# Nanobody substitutions against an uncharacterized Streptomyces protein

The target is the uncharacterized protein in the glnII region of Streptomyces viridochromogenes.

Target sequence: MEIWINPACSKCRSAVQLLDAEGADYTVRRYLEDVPSEDEIRQVLDRLGLEPWDITRTQEAEAKELGVKEWARDASARDQWIKALAEHPKLIQRPIITADDGTAVVGRTDEAVRDALSR

Starting nanobody, numbered sequentially rather than by an antibody scheme: EVQLVESGGGLVQPGRSLTLSCAASGFIEDFNSVGWYRQAPGKQRELVAAIFFGVPYYADSVKGRFTISRDNAKNSIYLQMNSLRPEDTALYYCAALNRDRYLRLDYWGQGTQVTVSS

Backbone model:
Amino acid sequence: MEIWINPACSKCRSAVQLLDAEGADYTVRRYLEDVPSEDEIRQVLDRLGLEPWDITRTQEAEAKELGVKEWARDASARDQWIKALAEHPKLIQRPIITADDGTAVVGRTDEAVRDALSR
Amino acid sequence: EVQLVESGGGLVQPGRSLTLSCAASGFIEDFNSVGWYRQAPGKQRELVAAIFFGVPYYADSVKGRFTISRDNAKNSIYLQMNSLRPEDTALYYCAALNRDRYLRLDYWGQGTQVTVSS
């Protein structure tokens, strides 16, 4: 199990707190320091079963500067979104938990974190 | 290598206070999480309070009653436990956890018993 975190994010701390309390065997990726490649973002999107716009924090200053709200949300723009996430990792919604079975969740609730543990 | 030694446990009446101390024999500043866990008989170990990347956080059951602190000069971590309840009865462990992708180190103390009873 791997968790992508920003330590300054309360949802990330809550997720790690829950994993620690449950005695889970996990590793931490600080994705703002160890930035995921475009290929890693594609892989995690496949594991999530989501599209890049589903995991983009559109309220961030960098998202507003790029104008991502005006971008198409379909196959024609998909690579544009993935490139933006790789170049601007603050835009990535967190935490992202890759479960032991290779599927992933966005762990922003206790329920989502517990669901990842059950996989 | 880090060694952790807890102290300050004991038998106290409900509503009283205790201070737990954890003395470390190595640098704990590089660990992702340093803090306190507890285990009651027949229960799983649970998080009480930790400093995660320098930010303290608390289990809901202890918020407002317990305070975690660190003294870097003494290389120590403290847990101030106020308004103790019988439900707080447990063996309390100090832990330093680094579960980074490139380096995984987990250190645990032996524990100190806290018993809250009239």

Every structure and outcome here is a computed view of the interface, with nothing measured in a laboratory.

## Round 1: Y58L+D100E

Is Y58L+D100E predicted to strengthen or weaken binding relative to the starting nanobody?

Result: Predicted to weaken it. In the binder's CDR2, Leu58 loses tyrosine's faint contact with target Gln17. In CDR3, Glu100 keeps aspartate's salt bridge to target Arg30, but neighboring Arg101 loses its backbone hydrogen bond to target Val28. Either substitution could be responsible. The start remains the template, the best design so far.

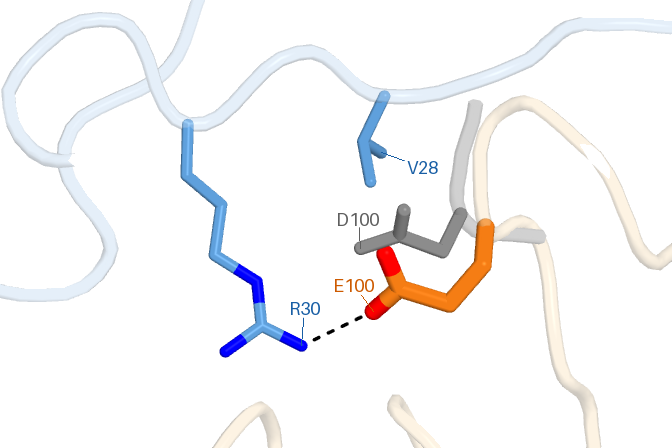
D100E near target Val28 and Arg30, with the old side chain gray, the new one orange and target residues blue. Throughout, dashed lines are the polar contacts of just the one model drawn; some don't hold up in repeat predictions, and the text doesn't count them.

## Round 2: Y58D

True or false: Y58D is expected to outperform the template in binding.

Result: False, they are expected to tie. Binder Tyr58 only grazes target Gln17, and aspartate makes no lasting contact, so the ring seems to contribute little.

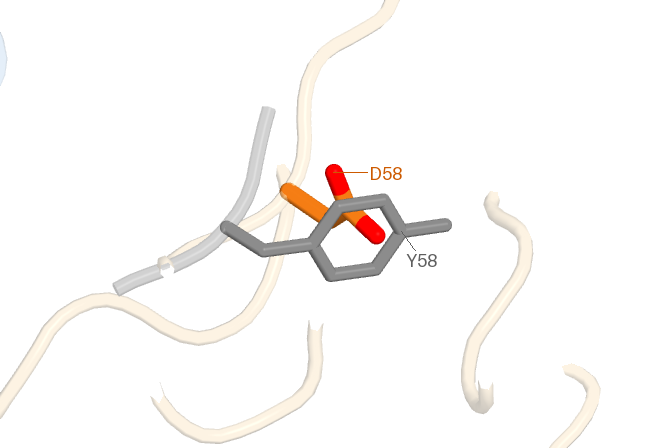
Y58D, with no target residue near enough to draw.

## Round 3: S33Y

Does the modelled S33Y variant bind more or less avidly than the template?

Result: Less avidly, as modelled. In CDR1, Ser33 just brushes target Asp20, whereas tyrosine rests against it. Binder Phe53 loses target Ile5, and binder Arg99 loses its hydrogen bond to the backbone of target Ala24. The large ring may crowd this spot and shift its neighbors.

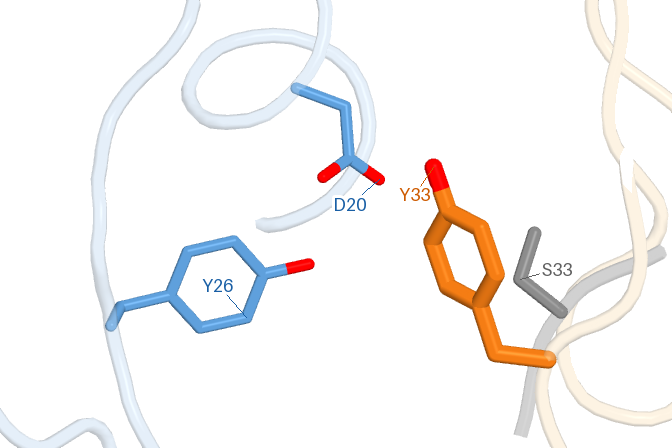
S33Y with target Asp20 and Tyr26.

## Round 4: Y57I

Which tag fits the prediction for Y57I: better, worse or tie?

Result: Worse. Tyr57 in CDR2 lies against target Gln17, while isoleucine meets Arg13 on the same target helix instead. A broad ring with a polar tip may cover this polar surface better than a short, branched side chain.

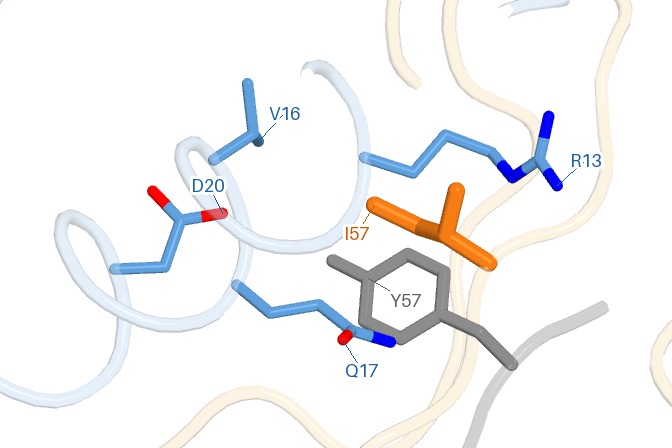
Y57I with target Arg13, Val16, Gln17 and Asp20.

## Round 5: L97K+R99K

True or false: L97K+R99K is predicted to make a weaker binder.

Result: False, predicted binding barely shifts. Binder position 97 has no stable contact with either side chain. Lys99 loses arginine's salt bridge to target Asp20 and hydrogen bond to target Ala24, but retains the packing on target Tyr26 and the backbone bond to target Val28. A new hydrogen bond from binder Tyr57 to Asp20 may compensate.

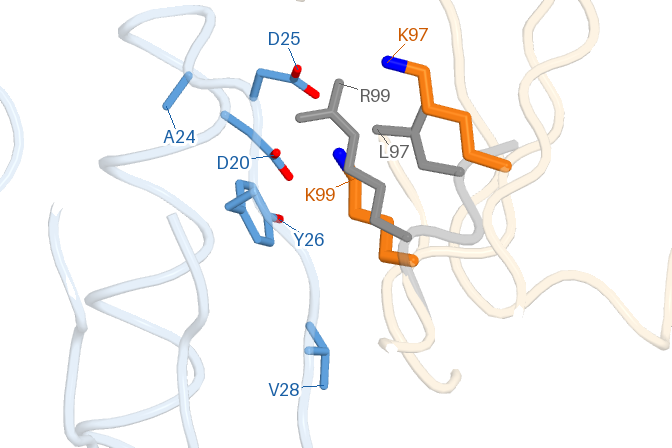
L97K+R99K with target Asp20, Ala24, Asp25, Tyr26 and Val28.

## Round 6: N32L

Is N32L predicted to strengthen or weaken binding?

Result: Predicted to weaken it. Asn32 in CDR1 hardly reaches target Val28, while leucine presses against both it and target Tyr26. Binder Val55 loses target Arg13, but the contacts do not clearly explain the decline.

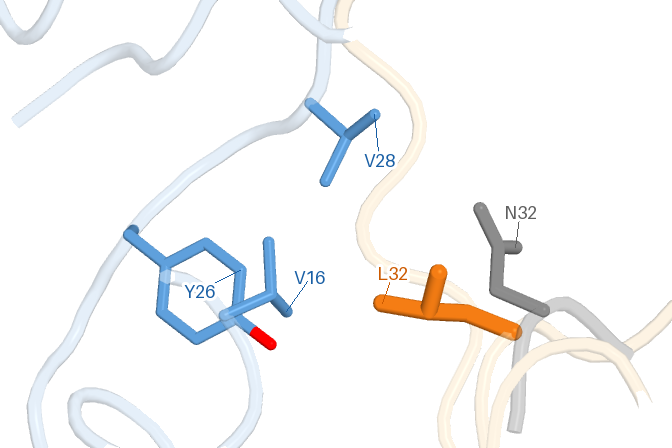
N32L with target Val16, Tyr26 and Val28.

## Round 7: F53I

True or false: F53I would beat the template in computed binding.

Result: False, the computation gives a tie. Phe53 in CDR2 spans target Ile5, Pro7 and Arg30, and isoleucine retains only Pro7. A smaller hydrophobic side chain appears sufficient, though a tie leaves the template unchanged.

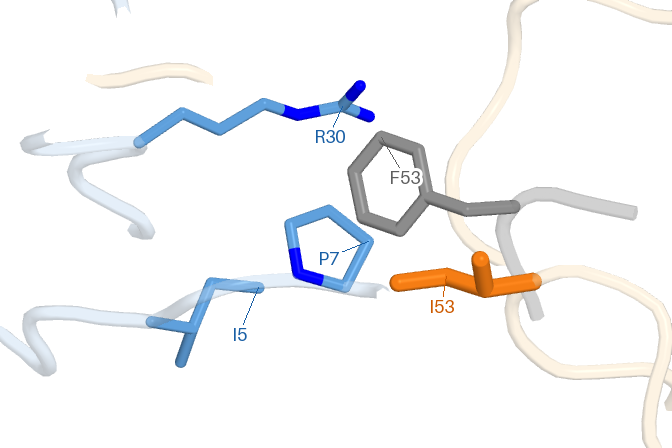
F53I with target Ile5, Pro7 and Arg30.

## Round 8: D100E

With D100E alone, is the nanobody expected to bind more or less avidly?

Result: More avidly, by prediction. Both acids form a salt bridge with target Arg30. Glutamate's extra methylene may ease that pairing, although the contacts show no gain, and binder Tyr102 even loses its hydrogen bond to target Asp34. The decline in round 1 now points to Leu58, alone or in combination. D100E enters the template.

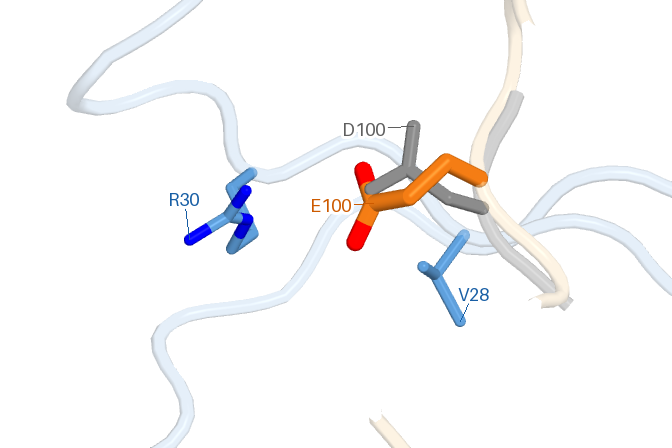
D100E with target Val28 and Arg30.

## Round 9: N32I+F52I

Better, worse or tie: what is the prediction for N32I+F52I?

Result: Far better. Binder Ile32 settles against target Val28, which asparagine only skimmed. Binder position 52 keeps target Val16 and trades target Ile5 for Gln17, while binder Ser33 gains a hydrogen bond to target Asp20. Compact hydrophobic side chains may seat the loops better against the helix and strand, but neither substitution can take sole credit. Both are carried forward.

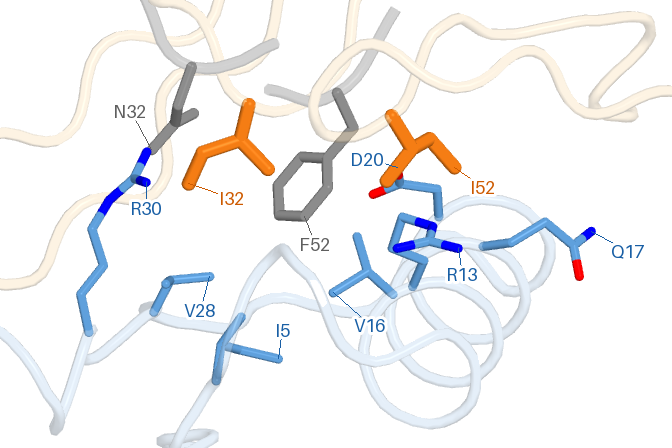
N32I+F52I with target Ile5, Val16, Gln17, Asp20 and Val28 among the residues drawn.

## Round 10: V55Y

True or false: V55Y weakens predicted binding.

Result: False, the prediction hardly moves. Valine and tyrosine at this CDR2 position both lean on target Arg13. There seems to be room for a ring but no benefit from it, and Val55 stays.

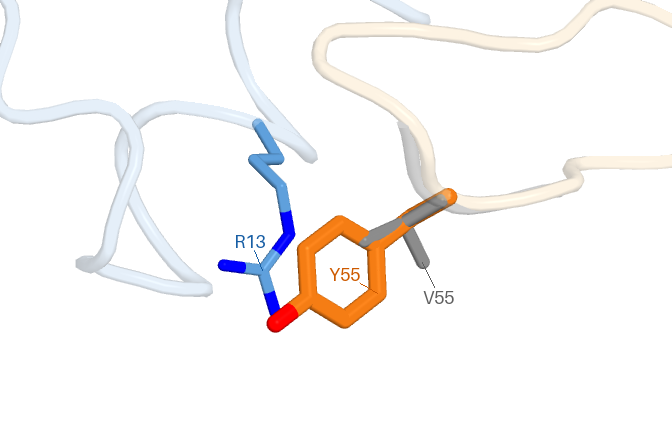
V55Y with target Arg13.

## Round 11: R104S

Is R104S expected to strengthen or weaken binding?

Result: Neither, predicted binding stays about the same. Binder Arg104 forms a salt bridge with target Asp25, whereas serine only grazes target Tyr26 and Thr27. Binder Arg99 takes over the bridge to Asp25, which may offset the loss.

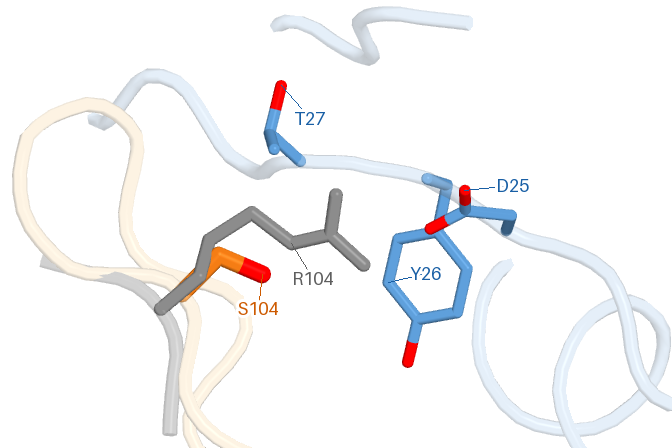
R104S with target Asp25, Tyr26 and Thr27.

## Round 12: I32N+R99G

True or false: I32N+R99G is predicted to outperform the template.

Result: False, they are predicted to tie. Binder Asn32 exchanges packing on target Val28 for a hydrogen bond to target Arg30. Binder Gly99 gives up target Ala24 and Tyr26 but keeps the backbone bond to Val28, which needs no side chain. Neither Ile32 nor Arg99 looks indispensable, though opposing effects could be cancelling.

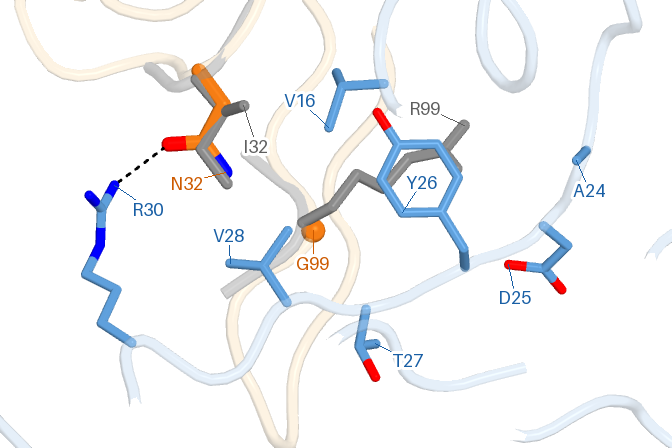
I32N+R99G with target residues including Ala24, Tyr26, Val28 and Arg30.

## Round 13: I32Y

Is I32Y modelled as binding more or less avidly than the template?

Result: Slightly less avidly, as modelled. Binder Tyr32 keeps isoleucine's contact with target Val28, adds target Val16 and Tyr26, and hydrogen bonds to the latter. As with leucine here, touching more of the target brings no advantage, perhaps because the fit is strained.

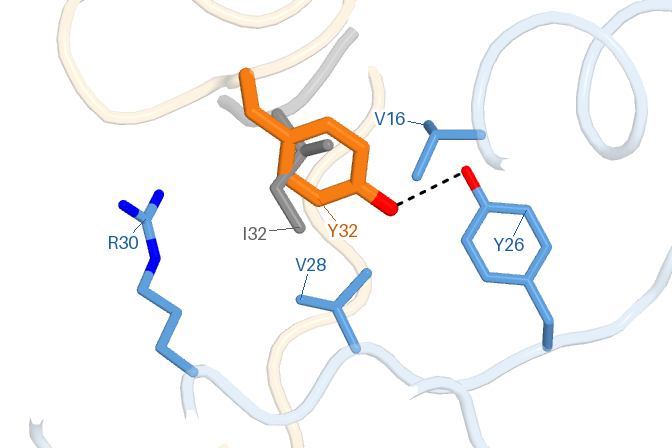
I32Y with target Val16, Tyr26, Val28 and Arg30.

## Round 14: V55Q

How should the prediction for V55Q be tagged: better, worse or tie?

Result: Worse. Binder Gln55 lies against target Arg13 just as valine does, so the contacts offer no explanation. Possibly valine and tyrosine both give the arginine's hydrocarbon stem a less polar surface to rest on.

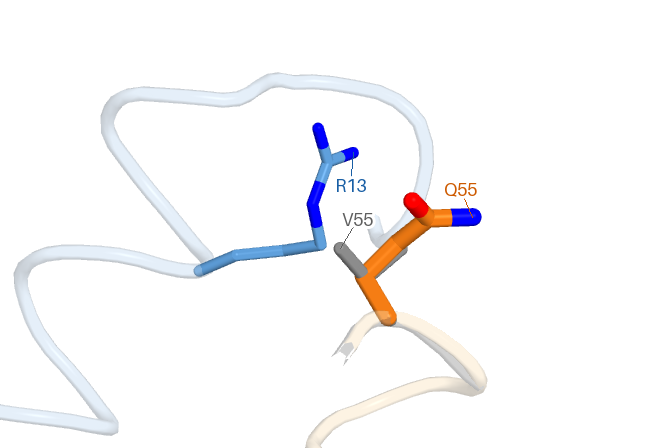
V55Q with target Arg13.

## Round 15: I52N

True or false: I52N is computed to make a weaker binder.

Result: True, computed binding is far weaker. Binder Asn52 keeps target Gln17 and gains a hydrogen bond to target Asp20, but loses target Val16. The polar bond appears to be a poor replacement for hydrophobic packing on the helix.

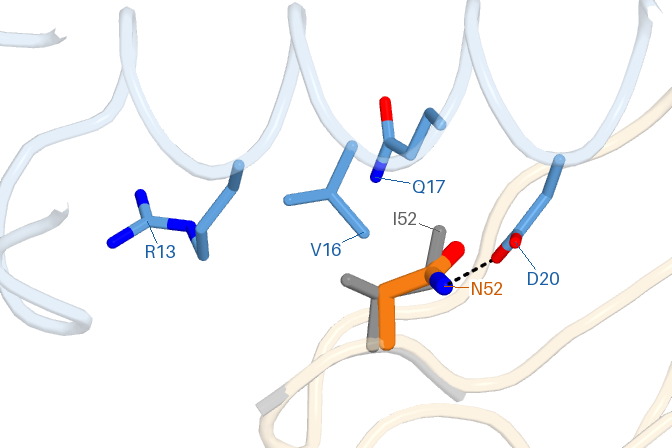
I52N with target Arg13, Val16, Gln17 and Asp20.

## Round 16: S33N

Is S33N predicted to strengthen or weaken binding?

Result: Predicted to weaken it greatly. Serine and asparagine at binder position 33 both hydrogen bond to target Asp20, so the bond's presence cannot explain the difference. The longer amide may fit poorly in a tight space, consistent with tyrosine's earlier result here.

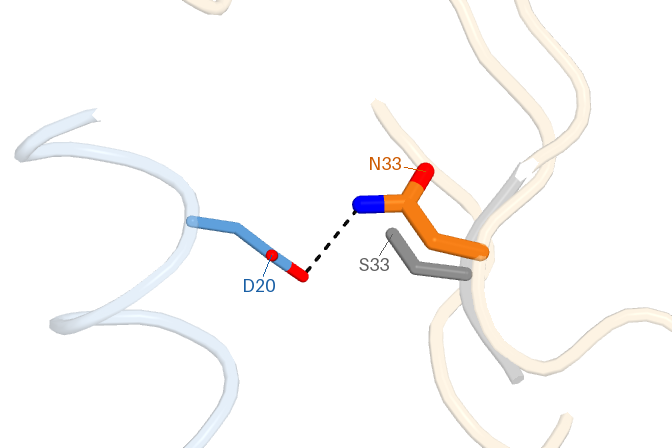
S33N with target Asp20.

## Round 17: S33T

True or false: S33T would surpass the template in predicted binding.

Result: True, it is predicted to bind better. Binder Thr33 keeps serine's hydrogen bond to target Asp20 and also packs against that residue. The binder's framework joins in, with Tyr37 bonding to the Asp20 backbone and Leu47 touching Asp20. Threonine's added methyl probably fills space while preserving the hydroxyl's short reach. S33T joins the template.

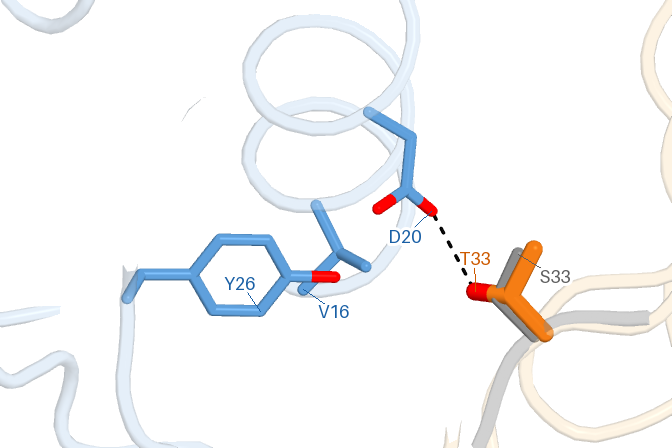
S33T with target Val16, Asp20 and Tyr26.

## Round 18: I52T+R99L

Is the predicted tag for I52T+R99L better, worse or tie?

Result: Far worse. Binder Thr52 still meets target Val16 and Gln17, though it is less hydrophobic than isoleucine. Binder Leu99 loses all of arginine's regular contacts, including the backbone bond to target Val28 that lysine and glycine kept. Binder Thr33 and Leu47 stop packing on target Asp20, and binder Tyr37 loses its bond there. Either substitution, or both, could cause the drop.

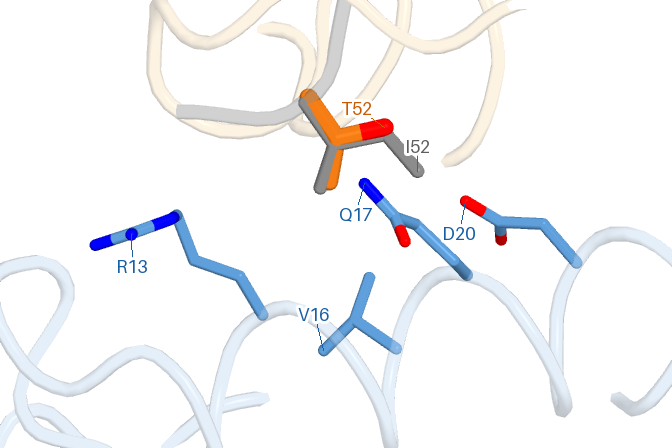
I52T with target Arg13, Val16, Gln17 and Asp20.

## The best design: N32I+S33T+F52I+D100E

Final sequence: EVQLVESGGGLVQPGRSLTLSCAASGFIEDFITVGWYRQAPGKQRELVAAIIFGVPYYADSVKGRFTISRDNAKNSIYLQMNSLRPEDTALYYCAALNRERYLRLDYWGQGTQVTVSS

This design is predicted to bind far better than the start, and its interface is modelled with confidence.

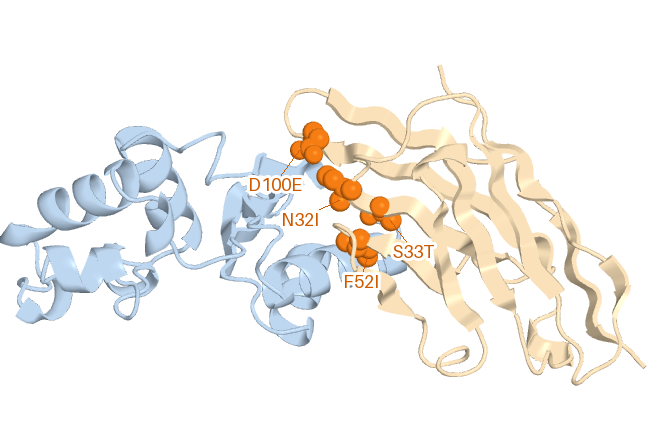
The final complex, with the target pale blue, the binder pale orange and the side chains of N32I+S33T+F52I+D100E as orange spheres.

## What does this target want from a binder?

Along the target helix bearing Arg13, Val16, Gln17 and Asp20, the predictions favor a close fit. They prefer a small hydroxyl side chain at binder position 33, threonine above serine, and a compact hydrophobic one, isoleucine, at 52. Binder position 57 favors tyrosine over isoleucine, 55 accepts valine or tyrosine, and 53 accepts phenylalanine or isoleucine.

Along the target strand from Tyr26 to Arg30, the favored design pairs the backbone of binder residues 99 and 101 with target Val28 and rests binder Ile32 against it. Glutamate is preferred to aspartate at binder position 100, opposite target Arg30. Binder Arg101 forms salt bridges with target Glu2, Asp34 and Glu40, although no round tests its replacement. The side chains of binder Arg99 and Arg104 seem more negotiable.

The predictions argue against asparagine or tyrosine at binder position 33, asparagine at 52, glutamine at 55, and leucine or, mildly, tyrosine at 32. They also disfavor the combined substitutions that lose a backbone bond to target Val28. Extra contacts alone are an unreliable guide to better predicted binding.